Reading a nanobody's interface with ferrous iron transport protein A

The starting design is a 122-residue nanobody modelled against ferrous iron transport protein A from an unclassified deltaproteobacterium. Every structure and outcome here comes from prediction, and none has been measured.

Target sequence: MMKYTPLPTPTVTSNEPIELSSLSVGDAAVITSVIQDSTMRRLQALGFVPGTAIRVIRRAPLGDPTEYELRGTRISLRKNEARRIRIQLSA

Starting nanobody: QVQLQESGGGLVQAGGSLRLSCAASGTIDSSSNMGWYRQAPGKERELVAGILPSGYALYADSVKGRFTISRDNAKNTVYLQMNSLKPEDTAVYYCAVRTFTGGYTLEEYLYWGQGTQVTVSS

Predicted starting complex, target first:
């Protein structure tokens, strides 16, 4: 049990996980999980880990990539990358 | 500091409707998420619905199709329209706001209202 887990927000049971790529510019959320593969290990090292708050900053004119803010830095992800990150939408 | 005030609860017959409102006092970040939770006696608090500033909404399966969440960003107010109410919906309903504040490190804070009782009689 992690003492620094965000305040208890019950997990909403839905048919599909909520992907980071579903957020619009100006939205914010907290990461709940990341699909494990070799690309995601690098992103996890940059701070894409459960419990991290993330904000959508801007989207490129063609709709991809999207720039996110987390842990005091800005990182652009392509939609395929952002789809591997699950987020908590509910307050 | 954010304070939340719910209103709109009460006693209603099965099949009826209620509309809950929750106004947030103080300044909240434009990225703040708002939502409704409920807690029936002897049960854990559960998410009912959540809504992002963009209007993207999520619902618990038990209320989907019957409840509609909405928000007025200018008034920092979130609403829950509850239709086709069932006795199983009886609970204390809590407004919640998740803010994202801080300078160079984004900080998340969760605020709760005091709750409003909804009782659905058969």
């Amino acid at each position: 049990m992690m003492k620094y887990t965000p305040l208890p927000t019950p997990t909403v049971t839905s048919n599909e996980p909520i992907e980071l790529s579903s957020l619009s510019v100006g939205d914010a959320a907290v990461i709940t999980s990341v699909i494990q593969d070799s690309t995601m290990r690098r992103l996890q090292a940059l701070g894409f880990v459960p419990g991290t708050a993330i904000r959508v900053i801007r989207r490129a004119p063609l709709g991809d990539p999207t720039e996110y803010e987390l842990r005091g830095t800005r990182i652009s992800l392509r939609k395929n990358e952002a789809r591997r990150i699950r987020i908590q939408l509910s307050a | 500091q954010v304070q939340l005030q719910e209103s709109g609860g009460g006693l209603v017959q099965a099949g009826g409707s209620l509309r809950l409102s929750c106004a947030a006092s103080g300044t909240i970040d434009s990225s703040s998420n708002m939502g409704w939770y409920r807690q029936a006696p002897g049960k854990e608090r559960e998410l009912v619905a959540g809504i992002l500033p963009s209007g993207y909404a999520l619902y618990a399966d038990s209320v989907k199709g019957r409840f509609t969440i909405s928000r007025d960003n200018a008034k920092n107010t979130v609403y829950l329209q509850m239709n086709s109410l069932k006795p199983e919906d009886t609970a204390v309903y809590y407004c919640a706001v998740r803010t994202f504040t801080g300078g160079y490190t984004l900080e998340e804070y969760l605020y709760w209202g005091q709750g409003t009782q909804v009782t659905v009689s058969s």

Residues are numbered sequentially along each chain, not by an antibody scheme. All three binder loops meet the target. In CDR1, Asp29 forms a salt bridge with target Arg55, while Ser31 and Asn33 hydrogen-bond to the target's backbone. CDR2 lies against target Val12, Asp27 and Leu89. In CDR3, Phe100 and Leu106 cover neighbouring target strands, and framework Tyr37 meets the target's last residue, Ala91. Each mutant is compared with the baseline, the best design up to that point.

1. What happens when S54A in CDR2 is combined with L106Y in CDR3? The pair is predicted to be damaging. Binder Ser54 hydrogen-bonds to target Asp27, and binder Leu106 rests on target Ala53, Ile54 and Arg55. Alanine has no hydroxyl to offer and tyrosine is bulkier than leucine, so either could contribute. The mutant cannot be placed reliably, leaving its contacts unknown.

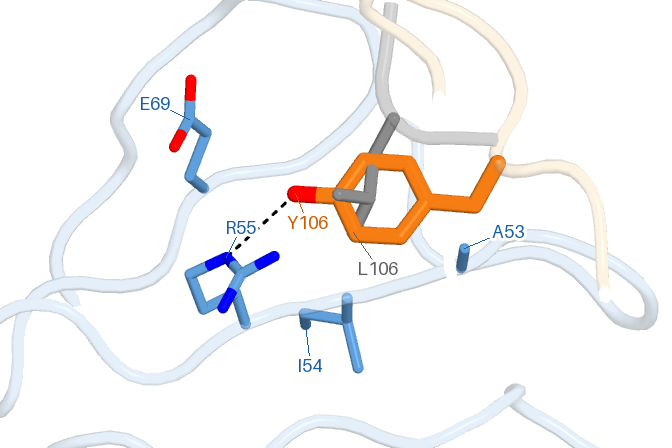
L106Y beside target Ala53, Ile54, Arg55 and Glu69, with the old side chain gray, the new one orange and target residues blue. Here and below, any dashes link polar atoms that lie close in one sampled model; some don't hold up in repeat predictions, and the text doesn't count them.

2. How does F100S, in CDR3, fare alone? Predicted affinity falls. The binder's phenylalanine covers target Ala28, Ala29, Val30 and Ala53, and its backbone hydrogen-bonds to target Arg55. With serine, no convincing pose emerges. A patch of small, nonpolar side chains probably benefits from a broad hydrophobic cover, which serine cannot supply.

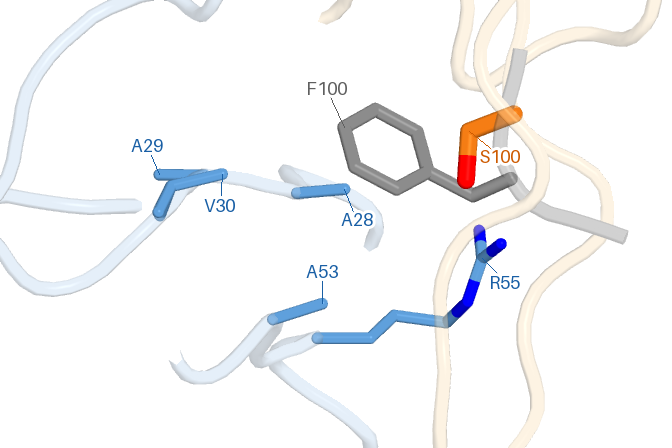
F100S with target Ala28, Ala29, Val30, Ala53 and Arg55.

3. What does L58R do in CDR2? It is predicted to be advantageous and becomes the baseline. The leucine lies against target Val12. In a shifted pose, the arginine hydrogen-bonds to the backbone of target Glu16 and packs against target Ile18 and Leu89. Its long stem and polar tip seem to suit a spot where greasy and polar groups sit together.

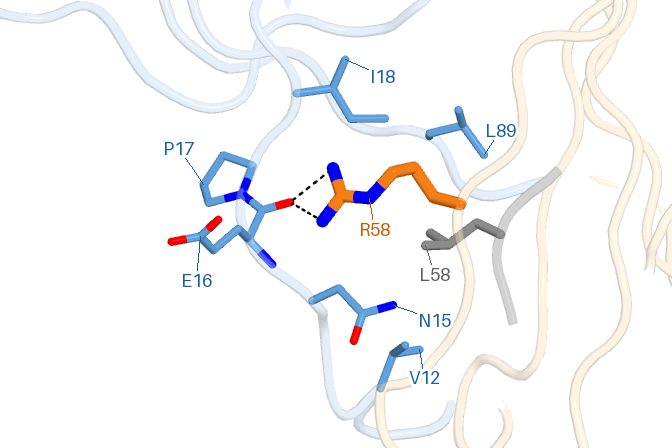
L58R with target Val12, Asn15, Glu16, Pro17, Ile18 and Leu89.

4. What comes of pairing Y59D in CDR2 with F100L? This mutant is expected to be a weaker binder, and its placement is uncertain. Binder Tyr59 has no lasting contact with the target. Leucine keeps position 100 hydrophobic but may cover the target's alanine and valine patch less fully than the ring does. The new aspartate could also matter.

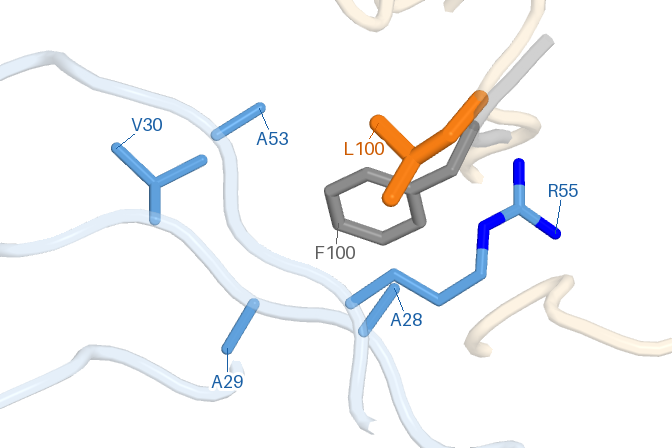
F100L over target Ala28, Ala29, Val30, Ala53 and Arg55.

5. And if F100L comes with S31D in CDR1? Predicted affinity falls sharply, with no dependable pose. Besides giving up the ring, the binder loses the serine that hydrogen-bonds to the backbone of target Gly26. Aspartate would bring a negative charge near target Asp27, which might explain the steeper decline, although neither replacement is tested alone.

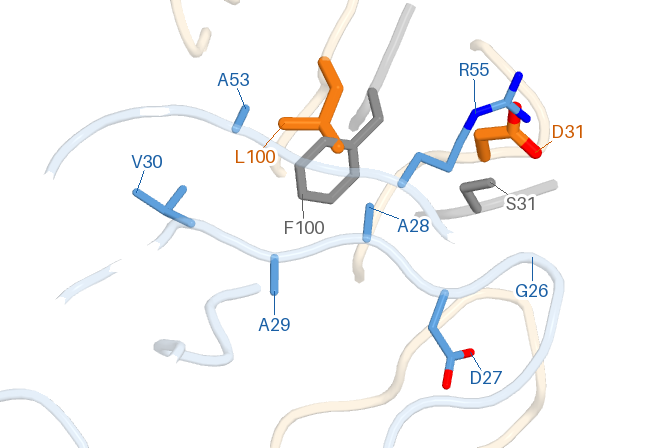
F100L and S31D with target Gly26, Asp27, Ala28, Ala29, Val30, Ala53 and Arg55.

6. How do G50R in CDR2 and Y104L in CDR3 work together? They are predicted to be severely damaging, and the complex is no longer modelled with confidence. Binder Gly50 only grazes target Leu89, and there may be no room for arginine. Binder Tyr104 bonds to target Gly72 backbone to backbone, a link that leucine could disturb only indirectly.

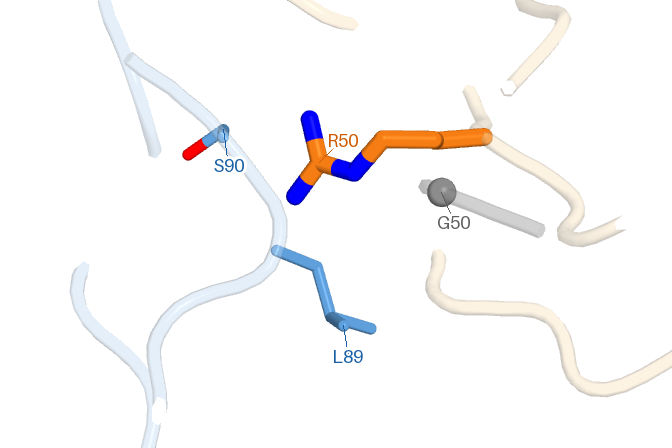
G50R next to target Leu89 and Ser90.

7. What about N33M in CDR1 with Y109F in CDR3? The mutant is predicted to bind far worse and finds no clear position. Binder Asn33 hydrogen-bonds to the backbone of target Ala28, a role methionine is poorly equipped for. Binder Tyr109 makes no steady contact, so position 33 is the likelier cause, though the pair cannot settle that.

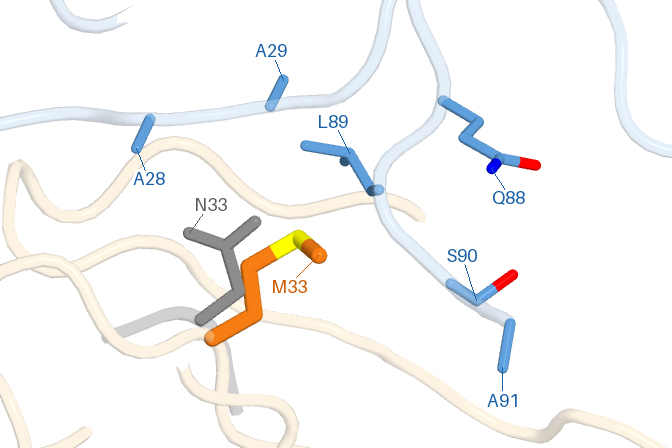
N33M among target Ala28, Ala29, Gln88, Leu89, Ser90 and Ala91.

8. What follows from L106E and Y109Q, both in CDR3? The pair is predicted to be tolerated, with little change, and the baseline stays. Glutamate gives up leucine's packing on target Ala53, Ile54 and Arg55, while position 109 remains out of contact. The pose shifts, and binder Arg58 and Tyr104 lose their hydrogen bonds to target Glu16 and Gly72. The contacts do not explain why this costs so little.

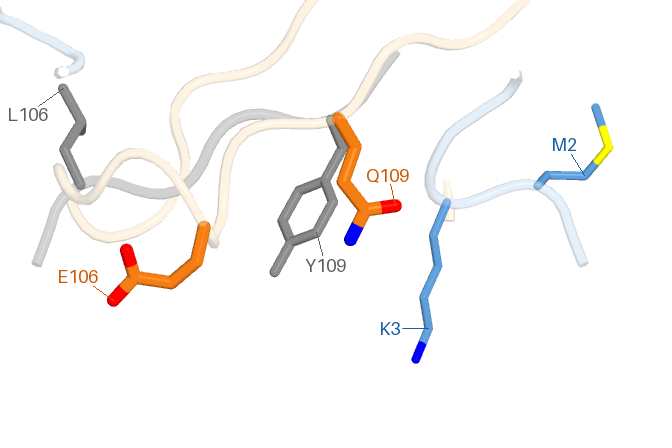
L106E and Y109Q with target Met2 and Lys3, the old binder laid onto the new pose.

9. How does the binder respond to Y104L plus L106Y? It is predicted to bind worse. Binder Leu104 merely brushes target Arg71 and Gly72, without the earlier backbone bond. Binder Tyr106 rests on target Gly51 and Ala53, leaving Ile54 and Arg55, and binder Glu108 loses its packing on target Val30. Together the replacements seem to unseat this stretch of CDR3.

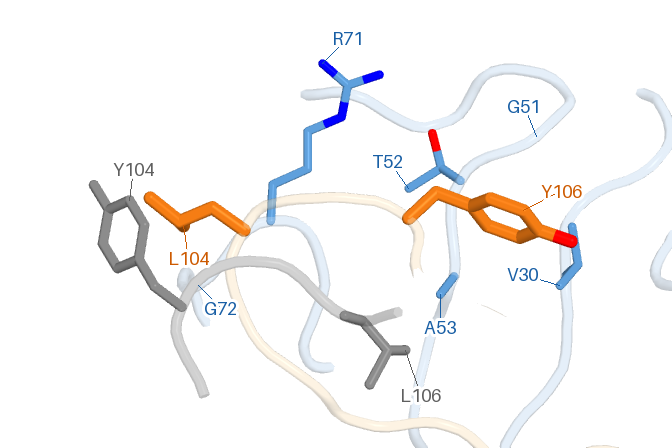
L106Y and Y104L with target Val30, Gly51, Thr52, Ala53, Arg71 and Gly72, the old binder laid onto the new pose.

10. What is the effect of L106N with Y109L? They are predicted to be harmful, and no trustworthy pose results. Asparagine is a polar substitute for the leucine lying on target Ala53, Ile54 and Arg55, while binder Tyr109 has no steady partner. Lost packing is an incomplete explanation, since the mutant with glutamate at 106 loses it too and is tolerated.

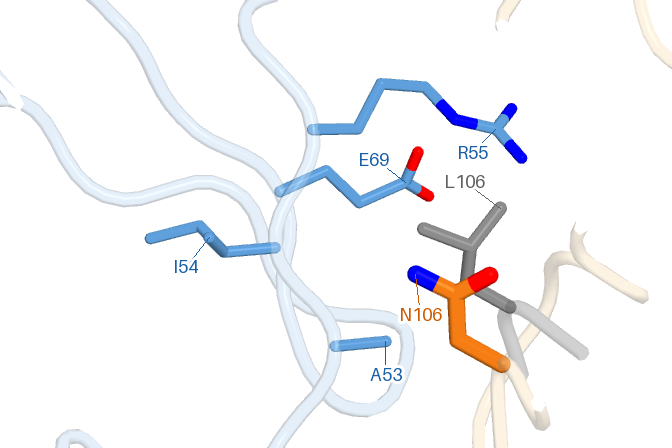
L106N beside target Ala53, Ile54, Arg55 and Glu69.

11. What does G50E do by itself? Predicted affinity drops steeply, and the binder cannot be placed with confidence. Glutamate adds bulk and charge where glycine just reaches target Leu89. Arginine here also belongs to a much poorer mutant, so crowding or burial of a charge seems more plausible than a preference for one sign.

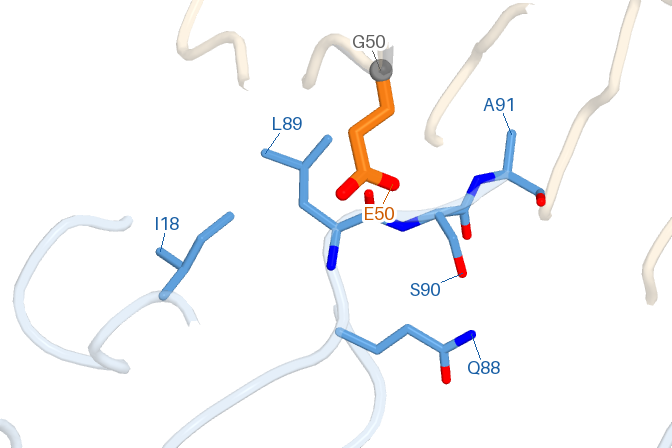
G50E laid onto the earlier design's pose, with target Ile18, Gln88, Leu89, Ser90 and Ala91.

12. Where do P53L in CDR2 and E108N in CDR3 lead? This mutant is expected to be a stronger binder, and both replacements enter the baseline. Binder Leu53, like the proline, only skims target Gly26 and Asp27. Binder Asn108 lightly touches target Val30 and Ala53, whereas the glutamate packs on Val30. Binder Tyr104 gains packing on target Gly72, but binder Tyr37 and Arg58 lose hydrogen bonds. Removing a charge beside a nonpolar patch might help, though the contacts offer no clear reason.

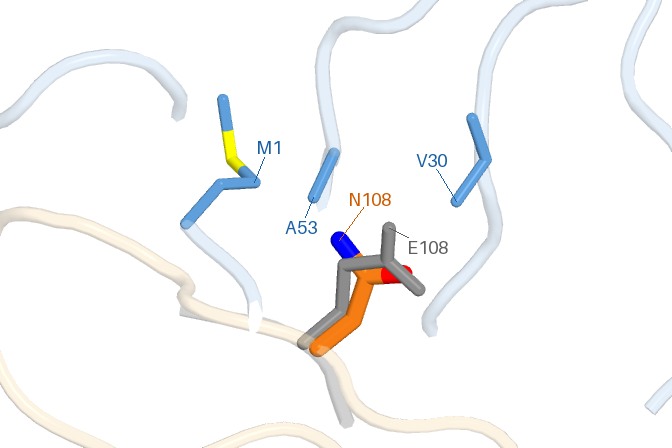
E108N with target Met1, Val30 and Ala53.

13. What happens with S30N in CDR1 and Y111L in CDR3? They are predicted to be harmless but bring no clear gain, so neither is kept. Binder Asn30 just reaches target Arg55, where the serine has no steady contact, and position 111 stays unengaged. Binder Tyr56 loses its packing on target Leu89. Both replaced positions appear peripheral in this pose.

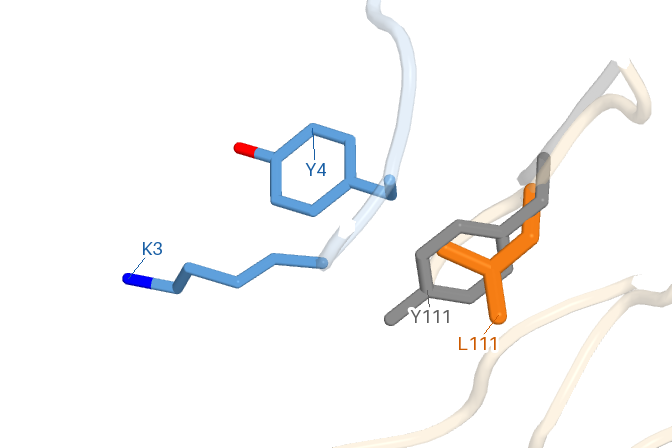
Y111L with target Lys3 and Tyr4.

14. How about A57S in CDR2 together with Y104A? Predicted affinity rises, and the pair is carried forward. Binder position 57 has no steady contact either way. Binder Ala104 keeps both the backbone bond and the packing with target Gly72, so the ring appears unnecessary. Elsewhere, binder Asn33 gains packing on target Ser90 and binder Tyr37 regains target Ala91, while binder Arg58 leaves target Leu89. The benefit may lie in this resettling, and neither replacement can take sole credit.

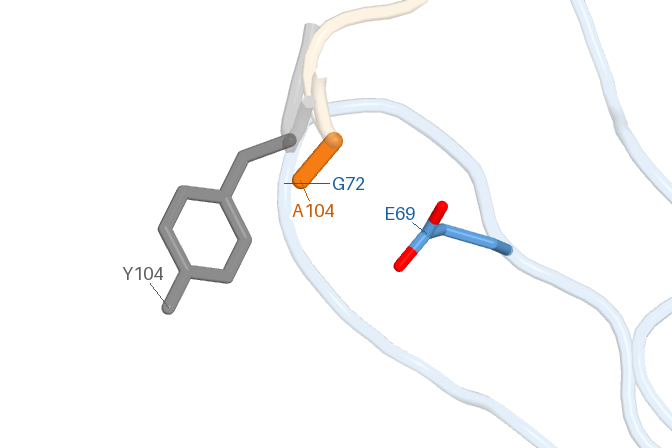
Y104A beside target Glu69 and Gly72.

15. What does N33D do on its own? It is predicted to be highly damaging. The binder's asparagine hydrogen-bonds to the backbone of target Ala28 and Leu89 and packs on target Ser90. Aspartate only grazes target Ala28, Ser90 and Ala91, and binder Leu47 loses its backbone bond to target Thr13. Aspartate has nearly the same shape, but like methionine it lacks the amide that donates hydrogen bonds, which is probably what this site needs.

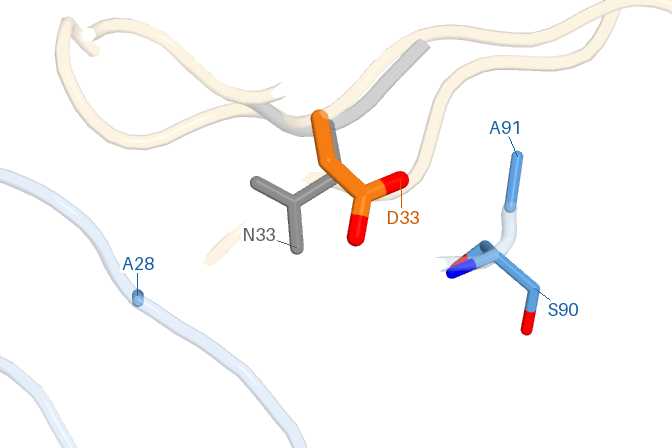
N33D with target Ala28, Ser90 and Ala91, the old binder laid onto the new pose.

16. What if L53P restores the proline while R58N changes the same loop? The mutant is predicted to bind worse. In this baseline, binder Arg58 forms a salt bridge with target Glu16 and packs on target Ile18. Shorter, neutral asparagine does neither, resting on target Leu89 in a shifted pose. Binder position 53 remains in only faint contact. The lost salt bridge is a plausible cause, though the proline may contribute.

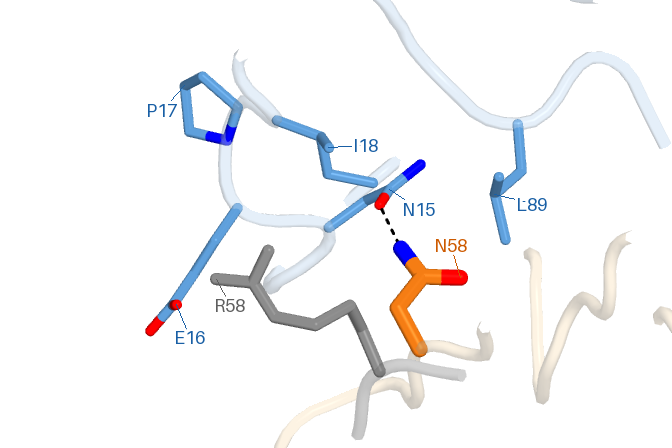
R58N with target Asn15, Glu16, Pro17, Ile18 and Leu89.

17. How do G35A in CDR1 and G102F in CDR3 fare? They are predicted to be harmful. The binder's glycines only brush target Ser90 and Arg55, respectively, whereas the alanine packs on target Ala91 and the phenylalanine on Arg55. However, the pose shifts: binder Asn33 and Tyr37 lose contacts with target Ser90, and Tyr37 leaves target Val12. The added bulk may gain local packing at the expense of the wider fit.

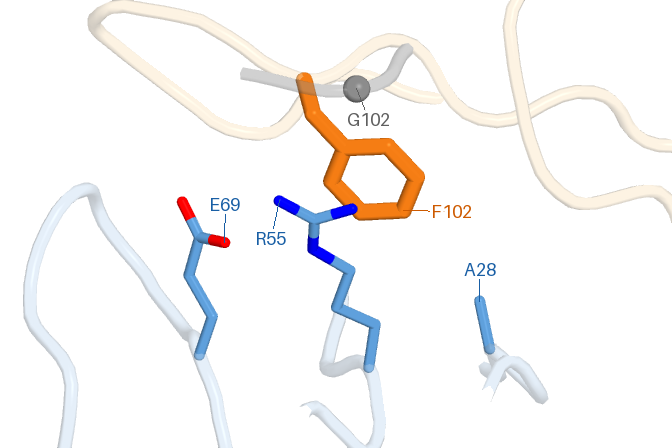
G102F with target Ala28, Arg55 and Glu69, the old binder laid onto the new pose.

The best design overall is mutant 14, carrying P53L, A57S, L58R, Y104A and E108N. It is predicted to bind far better than the start, with a confidently modelled interface.

Final nanobody: QVQLQESGGGLVQAGGSLRLSCAASGTIDSSSNMGWYRQAPGKERELVAGILLSGYSRYADSVKGRFTISRDNAKNTVYLQMNSLKPEDTAVYYCAVRTFTGGATLENYLYWGQGTQVTVSS

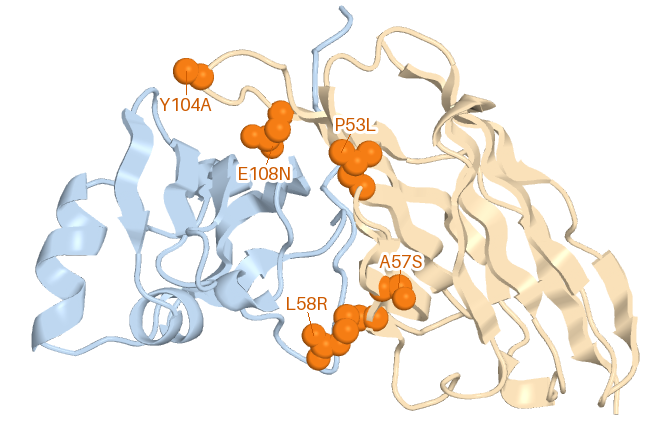
The final complex, with the target pale blue, the binder pale orange and side chains that differ from the start as orange spheres.

What does this target want from a binder? The predictions favor asparagine at binder position 33 to bond with the backbone of target Ala28 and Leu89, phenylalanine at 100 to cover the Ala28, Ala29, Val30 and Ala53 patch, arginine at 58 to reach target Glu16 and Ile18, and glycine at 50. Binder position 104 holds target Gly72 through its backbone, and alanine suffices. The final model also has binder Ser54 bonding to target Asp27, and framework Tyr37, Arg45 and Leu47 engaging the target's terminal segments, though none is tested alone. Leucine fits at binder position 106, where the evidence is mixed.

The predictions argue against aspartate at binder position 33, a smaller side chain at 100 and a large, charged one at 50. They also caution against enlarging binder glycines 35 and 102 together, since new local contacts can come with a poorer fit overall.